# Mutating a minibinder against the flagellar repressor FlbT

The target was FlbT, a flagellar biosynthesis repressor from Hyphomicrobiales: MNISLRRGERIFINGAVLRVDRKVCLELLNDVTFLLESHVMQAESATTPLKRLYFVIQTMLMSPNDCETALQLCREMFVSLGGSAHDRRIMDGLRTAVQNIEDKKMFEALKTVRGLFPIEAELIAVNAEGAREVA

The starting design was a helical minibinder of 69 residues: MKPKTKEFHKAIINYALYALTGSKKALKAFKKHADKIKDKEQKELAEELAKRSENGEDVIAELSHILYH

In silico complex, binder last:
């Protein structure tokens, strides 16, 4: 697997945090768990239901040996979100992310949930415009 | 900057989960890991943040800074 890092960008890999001083391409020669800095959700940015789900999954990736609390919370959140989702793209993405979690593919789960963020933002914007028109 | 201990990092993660979601299990996990913190400064900071949050202060930005800066 090839990973491109921009100058000054960090990567979190197997509990190590690396920063590069120039643009580099890394080739991972075996399977490792990693997260790019650009994909790290800050707690203060987790302002929507799907961003909060992303943050929970992220903690399992970054702390895999003590993630029982996060895993249980994540499962509860999937049930709640699945019960309230009205968009097929959101529902399909949540099902894919559940499968990724069950397969212990935390990075793939994060990618799937991140792909839902534009859809969630679109739905929030539509609701905000509808509310203004009613008011 | 002093490196974060393993138990301090776990405590702060679980408190952030609690603060974002209200999970009582995350709060319990925070208390478990905070009790195990060996570094006096880090233990006091974790306990102080929890106390400030219980008193109604918004500590989310500070938790995020600790975790990812």
């Amino acid at each position: 697997m090839n990973i491109s890092l921009r100058r000054g960008e960090r990567i979190f890999i197997n509990g190590a945090v690396l920063r590069v001083d120039r643009k580099v391409c890394l080739e991972l020669l075996n399977d490792v768990t990693f997260l790019l800095e650009s994909h790290v959700m800050q707690a203060e940015s987790a302002t929507t239901p799907l961003k909060r789900l992303y943050f929970v999954i992220q903690t399992m990736l970054m702390s895999p040996n003590d993630c029982e609390t996060a895993l249980q919370l994540c499962r509860e959140m999937f049930v709640s979100l699945g019960g309230s989702a009205h968009d097929r793209r959101i529902m399909d993405g949540l099902r894919t992310a559940v499968q990724n979690i069950e397969d212990k593919k935390m990075f793939e789960a994060l990618k799937t949930v991140r792909g839902l963020f534009p859809i969630e933002a679109e739905l929030i914007a539509v609701n905000a415009e509808g509310a203004r028109e009613v008011a | 900057m002093k490196p974060k201990t393993k138990e301090f990092h776990k405590a702060i993660i679980n408190y952030a989960l609690y603060a974002l979601t209200g999970s009582k299990k995350a709060l319990k996990a925070f208390k478990k890991h905070a009790d195990k913190i060996k570094d006096k400064e880090q233990k006091e900071l974790a306990e102080e943040l929890a106390k400030r949050s219980e008193n109604g202060e918004d500590v989310i930005a500070e938790l995020s800074h600790i975790l990812y800066h």

The site on FlbT is mostly helical, running from about Val40 to Met77, with Arg10 joining from a strand. It mixes nonpolar side chains with polar and charged ones.

All structures and binding outcomes here are computed predictions, not measurements. Each variant was made from the best design so far, called the reference, and compared with it. Mutations are always in the binder.

1. The first variant changed alanine 26 to lysine in helix 2 and alanine 61 to threonine in helix 4. The starting design had no reliable docked position, so neither alanine had known partners. The predicted outcome was a less stable complex. The variant also lacked a reliable position, leaving the loss unexplained.

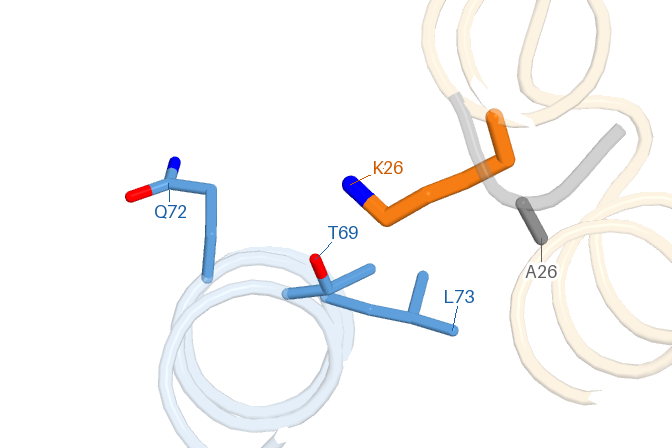
Alanine 26 to lysine near the target's Thr69, Gln72 and Leu73, with the old side chain gray, the new one orange and target residues blue. Here and below, any dashes link polar atoms that lie close in one sampled model; the text follows the consensus of the predictions, so the two can differ.

2. Serine 64 to asparagine lengthened a polar side chain in helix 4, again with no established contacts. With the reference as the baseline, predicted affinity stayed about level. The docking remained uncertain, and the mutation was not kept.

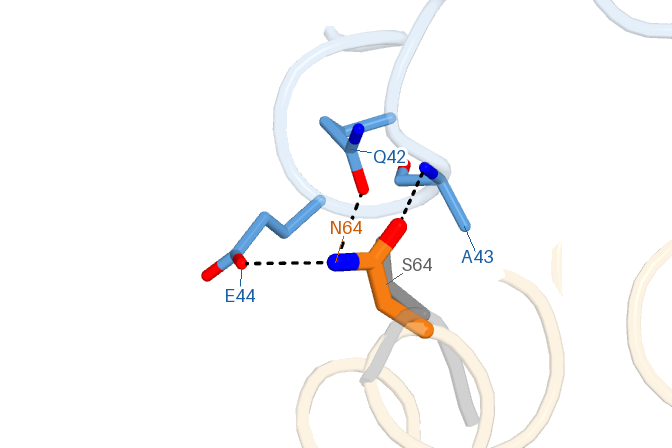
Serine 64 to asparagine, with the target's Gln42, Ala43 and Glu44.

3. Histidine 33 to tyrosine put a larger ring in helix 2, where the histidine's partners were unknown. It seemed inconsequential for predicted binding, and the binder still had no settled place on FlbT.

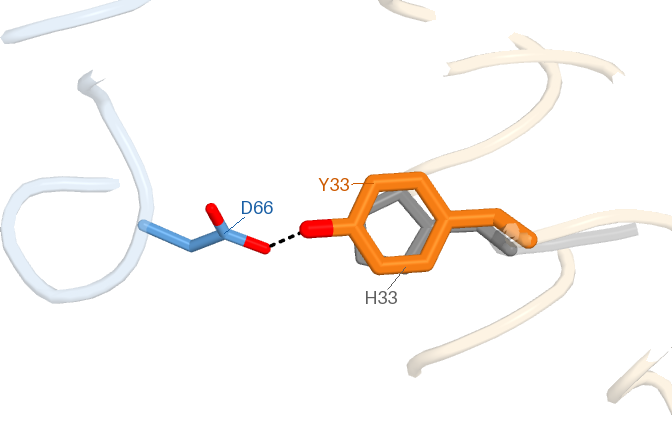
Histidine 33 to tyrosine beside the target's Asp66.

4. Tyrosine 68 to valine removed a ring with no assignable contacts from the end of helix 4. The model suggested little effect on recognition. With neither version reliably docked, this said little about the position.

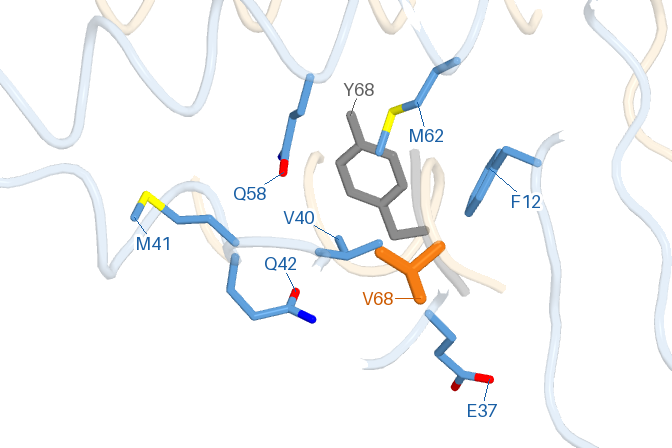
Tyrosine 68 to valine, with target residues including Val40, Gln58 and Met62.

5. Alanine 26 to lysine returned, now with leucine 67 to isoleucine in helix 4. Neither original residue had known partners. When the pair was modeled, the complex was destabilized, and its geometry stayed uncertain. Both weaker variants shared the binder's Lys26, but that mutation was never tested alone.

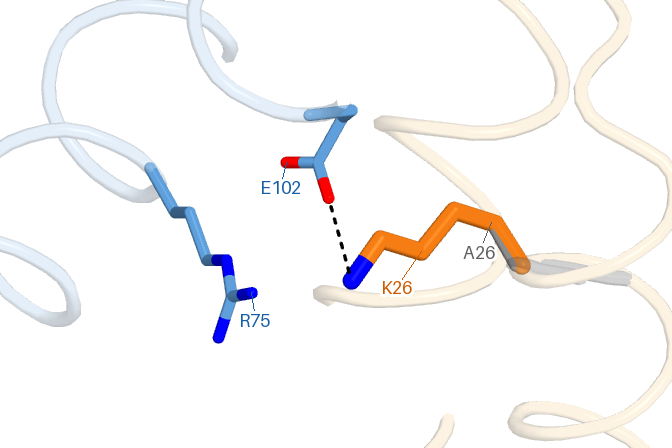
Alanine 26 to lysine, with the old binder laid onto the new pose near the target's Arg75 and Glu102.

6. Isoleucine 13 to lysine placed a positive charge in helix 1, where the isoleucine had no defined contacts. The swap was predicted to make a stronger binder, and a credible docked position emerged. The lysine rested against the target's Thr59, formed a salt bridge with its Asp66 and hydrogen-bonded to that residue's backbone. A long side chain with a charged tip can do both packing and polar work, which may have helped settle the helix. This became the reference.

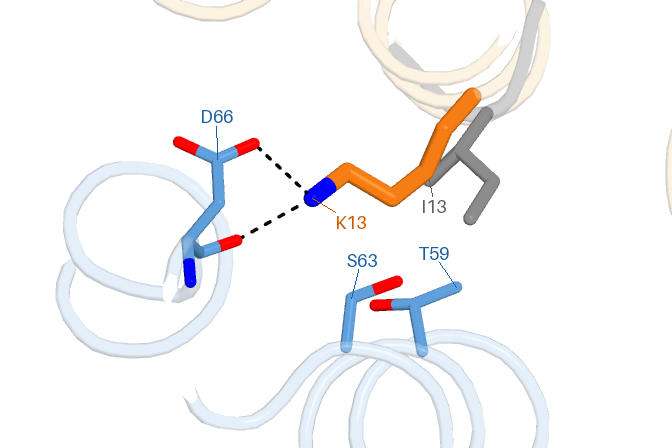
Isoleucine 13 to lysine, with the target's Thr59, Ser63 and Asp66.

7. Lysine 10 to arginine came next, one turn away in helix 1. The lysine lay against the target's Asp66 without a salt bridge. The predicted outcome was a far more stable complex. Arginine kept the packing and added the salt bridge, probably because its broad guanidinium group could meet the carboxylate where lysine's amine had not. It was carried forward.

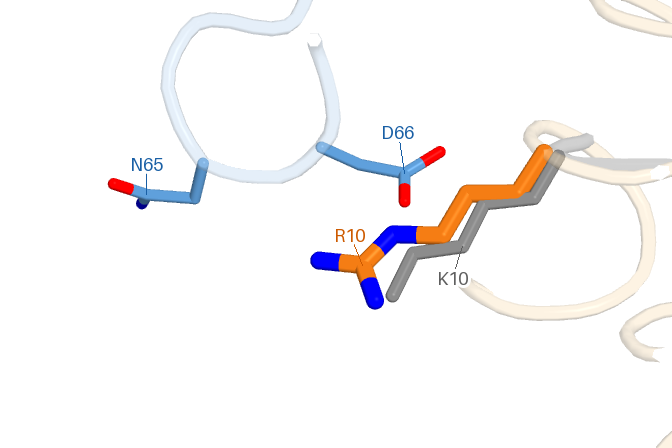
Lysine 10 to arginine, with the target's Asn65 and Asp66.

8. Histidine 69 to threonine altered the binder's last residue, which only grazed the target's Arg10 and Gln42. Against the reference, predicted affinity fell sharply. Threonine still brushed the target's Arg10 but lost its Gln42, while the binder's Tyr68 gained packing on the target's Gln58. Such small shifts do not explain so large a drop.

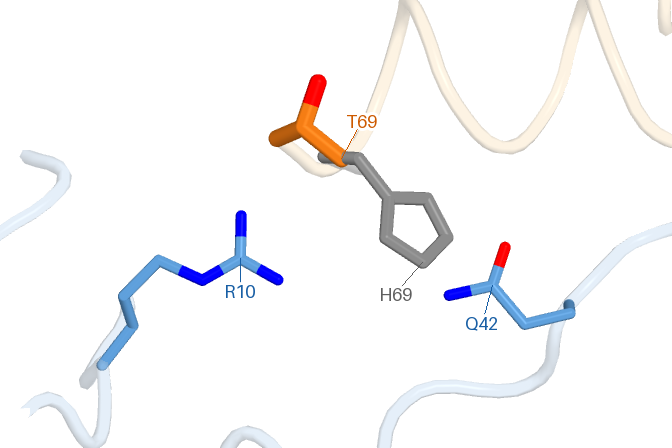
Histidine 69 to threonine, with the target's Arg10 and Gln42.

9. Serine 64 to asparagine was paired with tyrosine 68 to phenylalanine. On the target, the serine hydrogen-bonded to Gln42, Glu44 and the Ala43 backbone, and packed against Gln42 and Ala43. The tyrosine lay on the target's Val40, Phe55 and Met62, hydrogen-bonded to its Gln58, and reached its Arg10 through a backbone hydrogen bond. The pair appeared favorable to predicted binding and was kept. Asparagine retained the serine's contacts and added packing on Glu44, while phenylalanine gave up only the Gln58 bond. The binder's Ala29 also met the target's Thr69. A snugger fit for helix 4 is plausible, though this variant could not divide the credit.

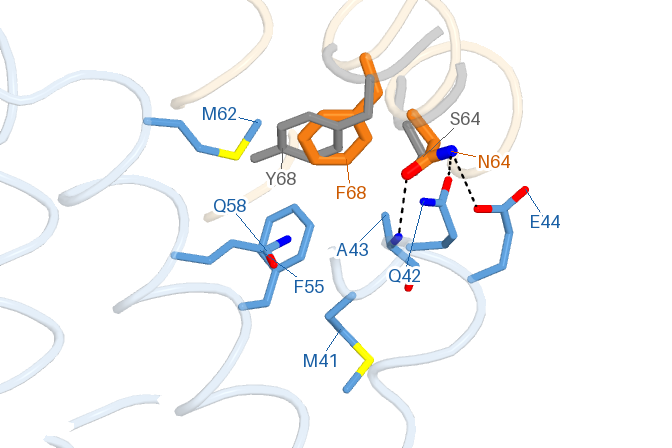
Serine 64 to asparagine and tyrosine 68 to phenylalanine, with target residues including Gln42, Glu44, Phe55 and Met62.

10. Asparagine 14 to methionine changed a helix 1 residue that lightly touched the target's Asp66 and Thr69. The model suggested essentially unchanged recognition. Methionine packed on that threonine, and the binder's Leu20 and Lys25 made new contacts with the target's Arg52 and Glu76, respectively. However, the binder's Ala16 lost the target's Phe55, so gains and losses may have canceled. The reference stood.

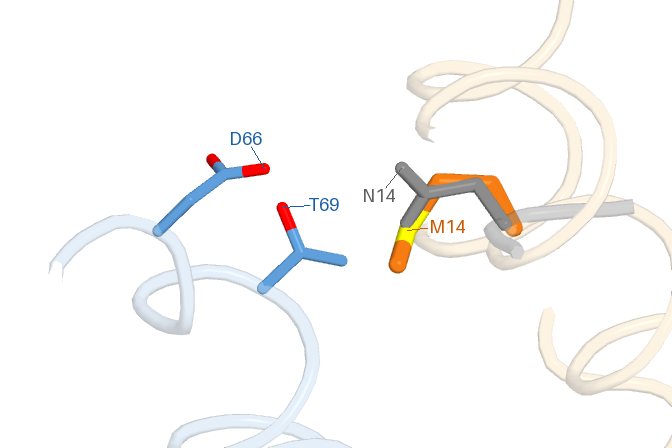
Asparagine 14 to methionine, with the target's Asp66 and Thr69.

11. Lysine 13 to isoleucine restored the original residue in place of one that engaged the target's Thr59 and Asp66. When this was modeled, the complex was about as stable as before. Isoleucine packed on the target's Thr59 and Met62. The binder's Arg10 lost its salt bridge and its Thr21 left the target's Met77, but its His33 now hydrogen-bonded to Asp66 and helix 4 gained nonpolar contacts. Packing apparently could compensate in this improved background. Lysine stayed in the reference, though it no longer looked essential.

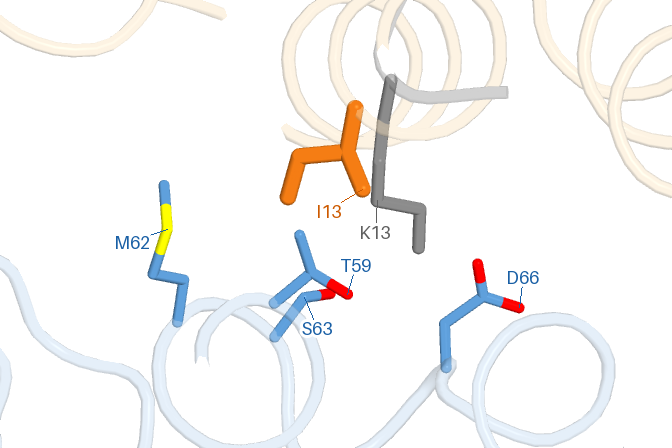
Lysine 13 to isoleucine, with the target's Thr59, Met62, Ser63 and Asp66.

12. Asparagine 64 to serine reversed the mutation that nestled against the target's Gln42, Ala43 and Glu44. The swap was expected to leave a much weaker binder. Serine held on to Gln42 and Ala43 but lost Glu44, as did the binder's Ala61. This isolated the value of asparagine alongside the binder's Phe68, probably a matter of reach. Its lack of effect in variant 2 may reflect a binder that had not yet settled on the site.

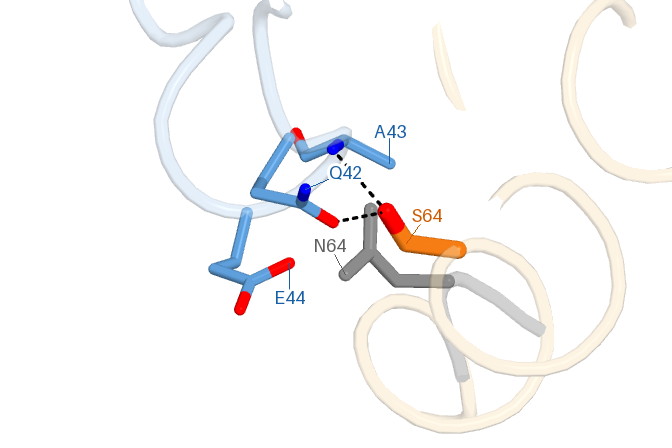
Asparagine 64 to serine, with the target's Gln42, Ala43 and Glu44.

13. Arginine 10 to histidine and leucine 17 to isoleucine both changed helix 1. The arginine formed a salt bridge with the target's Asp66, and the leucine sat against the target's Phe55, Val56 and Ala70. The predicted outcome was a destabilized complex. Histidine, shorter and mostly neutral, touched Asp66 without the bridge, although the binder's His33 gained a hydrogen bond there. Isoleucine, which branches closer to the backbone, traded the leucine's partners for the target's Thr59. Either change could have caused the loss.

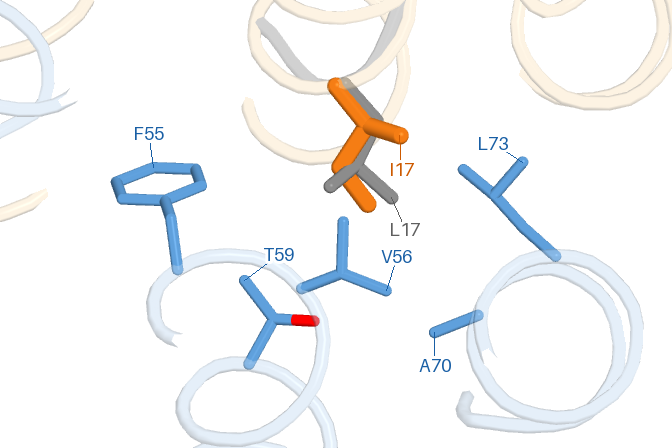
Leucine 17 to isoleucine, with the target's Phe55, Val56, Thr59, Ala70 and Leu73.

14. Glutamate 7 to alanine in helix 1 came with lysine 51 to arginine in helix 3. Neither original residue touched FlbT consistently. Predicted affinity remained near the reference baseline. The replacements also stayed clear of the target, which likely explains the indifference, and a hydrogen bond from the binder's His33 to the target's Asp66 brought no evident benefit.

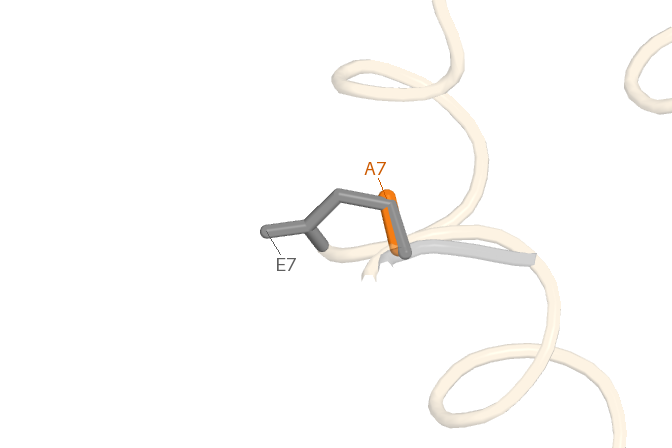
Glutamate 7 to alanine, with no target residue close enough to draw.

15. Lysine 13 to arginine was combined with phenylalanine 68 to alanine. The lysine engaged the target's Thr59 and Asp66, while the ring covered the target's Val40, Phe55 and Met62. The pair seemed highly unfavorable to predicted binding, and the binder no longer docked reliably. Stripping a large ring from a nonpolar patch is a plausible cause, but the arginine may have contributed.

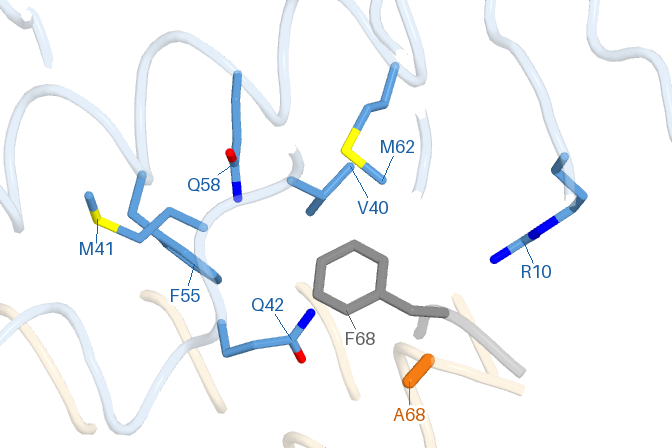
Phenylalanine 68 to alanine, with target residues including Val40, Phe55 and Met62.

16. Lysine 31 to tyrosine changed a helix 2 residue with no lasting target contact. The model suggested that recognition was about the same. Tyrosine found no partner either, consistent with a position outside the interface.

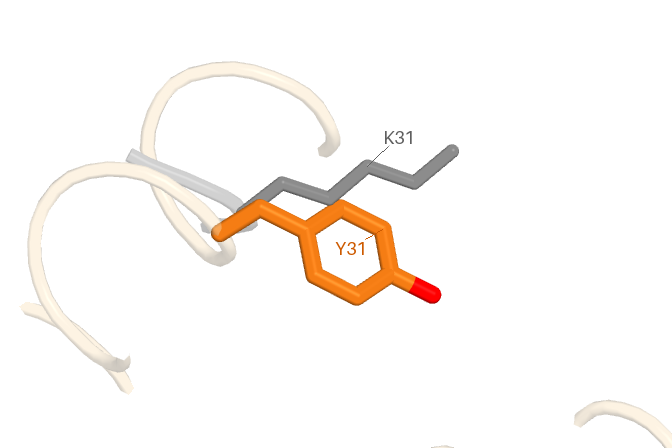
Lysine 31 to tyrosine, with no target residue within drawing range.

17. Lysine 13 to glycine accompanied histidine 69 to leucine. The lysine contacted the target's Thr59 and Asp66, and the histidine skimmed the target's Arg10. When both were modeled, the complex was severely destabilized and had no dependable geometry. Glycine offers neither lysine's charge nor isoleucine's packing, and it tends to loosen helices. Yet replacing the histidine alone had been costly in variant 8, so either mutation might be responsible.

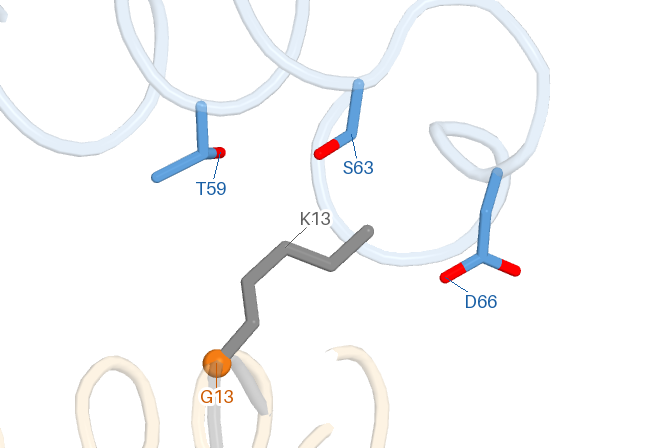
Lysine 13 to glycine, with the variant laid onto the earlier design's pose beside the target's Thr59, Ser63 and Asp66.

18. Asparagine 64 to tryptophan put a bulky ring where the amide had bonded to the target's Gln42, Ala43 and Glu44. The swap was predicted to give a far weaker binder. The binder docked differently, with tryptophan on the target's Phe55, Val56, Thr59 and Leu73 and hydrogen-bonded to that threonine. The ring probably could not fit the original polar niche, and its new contacts did not make up for the lost arrangement.

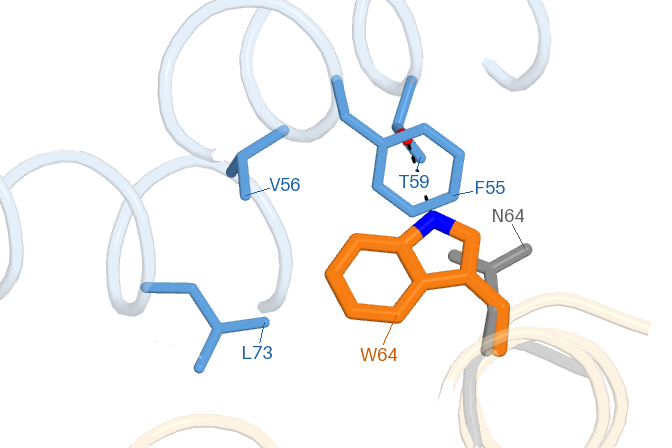
Asparagine 64 to tryptophan, with the old binder laid onto the new pose near the target's Phe55, Val56, Thr59 and Leu73.

The best design was variant 9, which carried lysine 10 to arginine, isoleucine 13 to lysine, serine 64 to asparagine and tyrosine 68 to phenylalanine. It had a confidently modeled interface and was predicted to bind far better than the start.

Its sequence was: MKPKTKEFHRAIKNYALYALTGSKKALKAFKKHADKIKDKEQKELAEELAKRSENGEDVIAELNHILFH

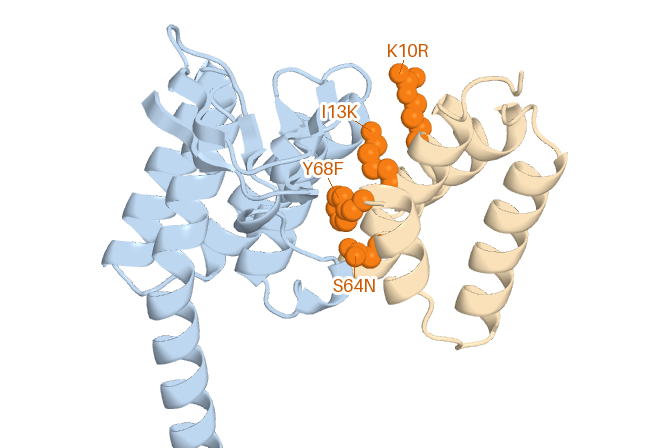
The final complex, with the target pale blue, the binder pale orange and side chains that differ from the start as orange spheres.

For FlbT, the predictions favor a nonpolar center with polar anchors on either side. At one side, binder position 10 does best with arginine facing the target's Asp66. Position 13 needs to cover the target's Thr59, with lysine or, once the rest is in place, isoleucine. At the other side, position 64 favors asparagine against the target's Gln42, Ala43 and Glu44, with serine apparently too short and tryptophan too large.

Between them, the favored design lays Ala16, Leu17, Leu20 and Phe68 around the target's Phe55. Its Thr21 meets the target's Leu73 and Met77, and its Lys25 pairs with the target's Glu76, though neither position was varied. The predictions argue for keeping the binder's His69 despite its light contact, and for caution with glycine at 13, alanine at 68, histidine at 10, isoleucine at 17 and lysine at 26, each seen only in a paired mutation. Changes at binder positions 7, 31 and 51, away from the interface, offered no predicted gain.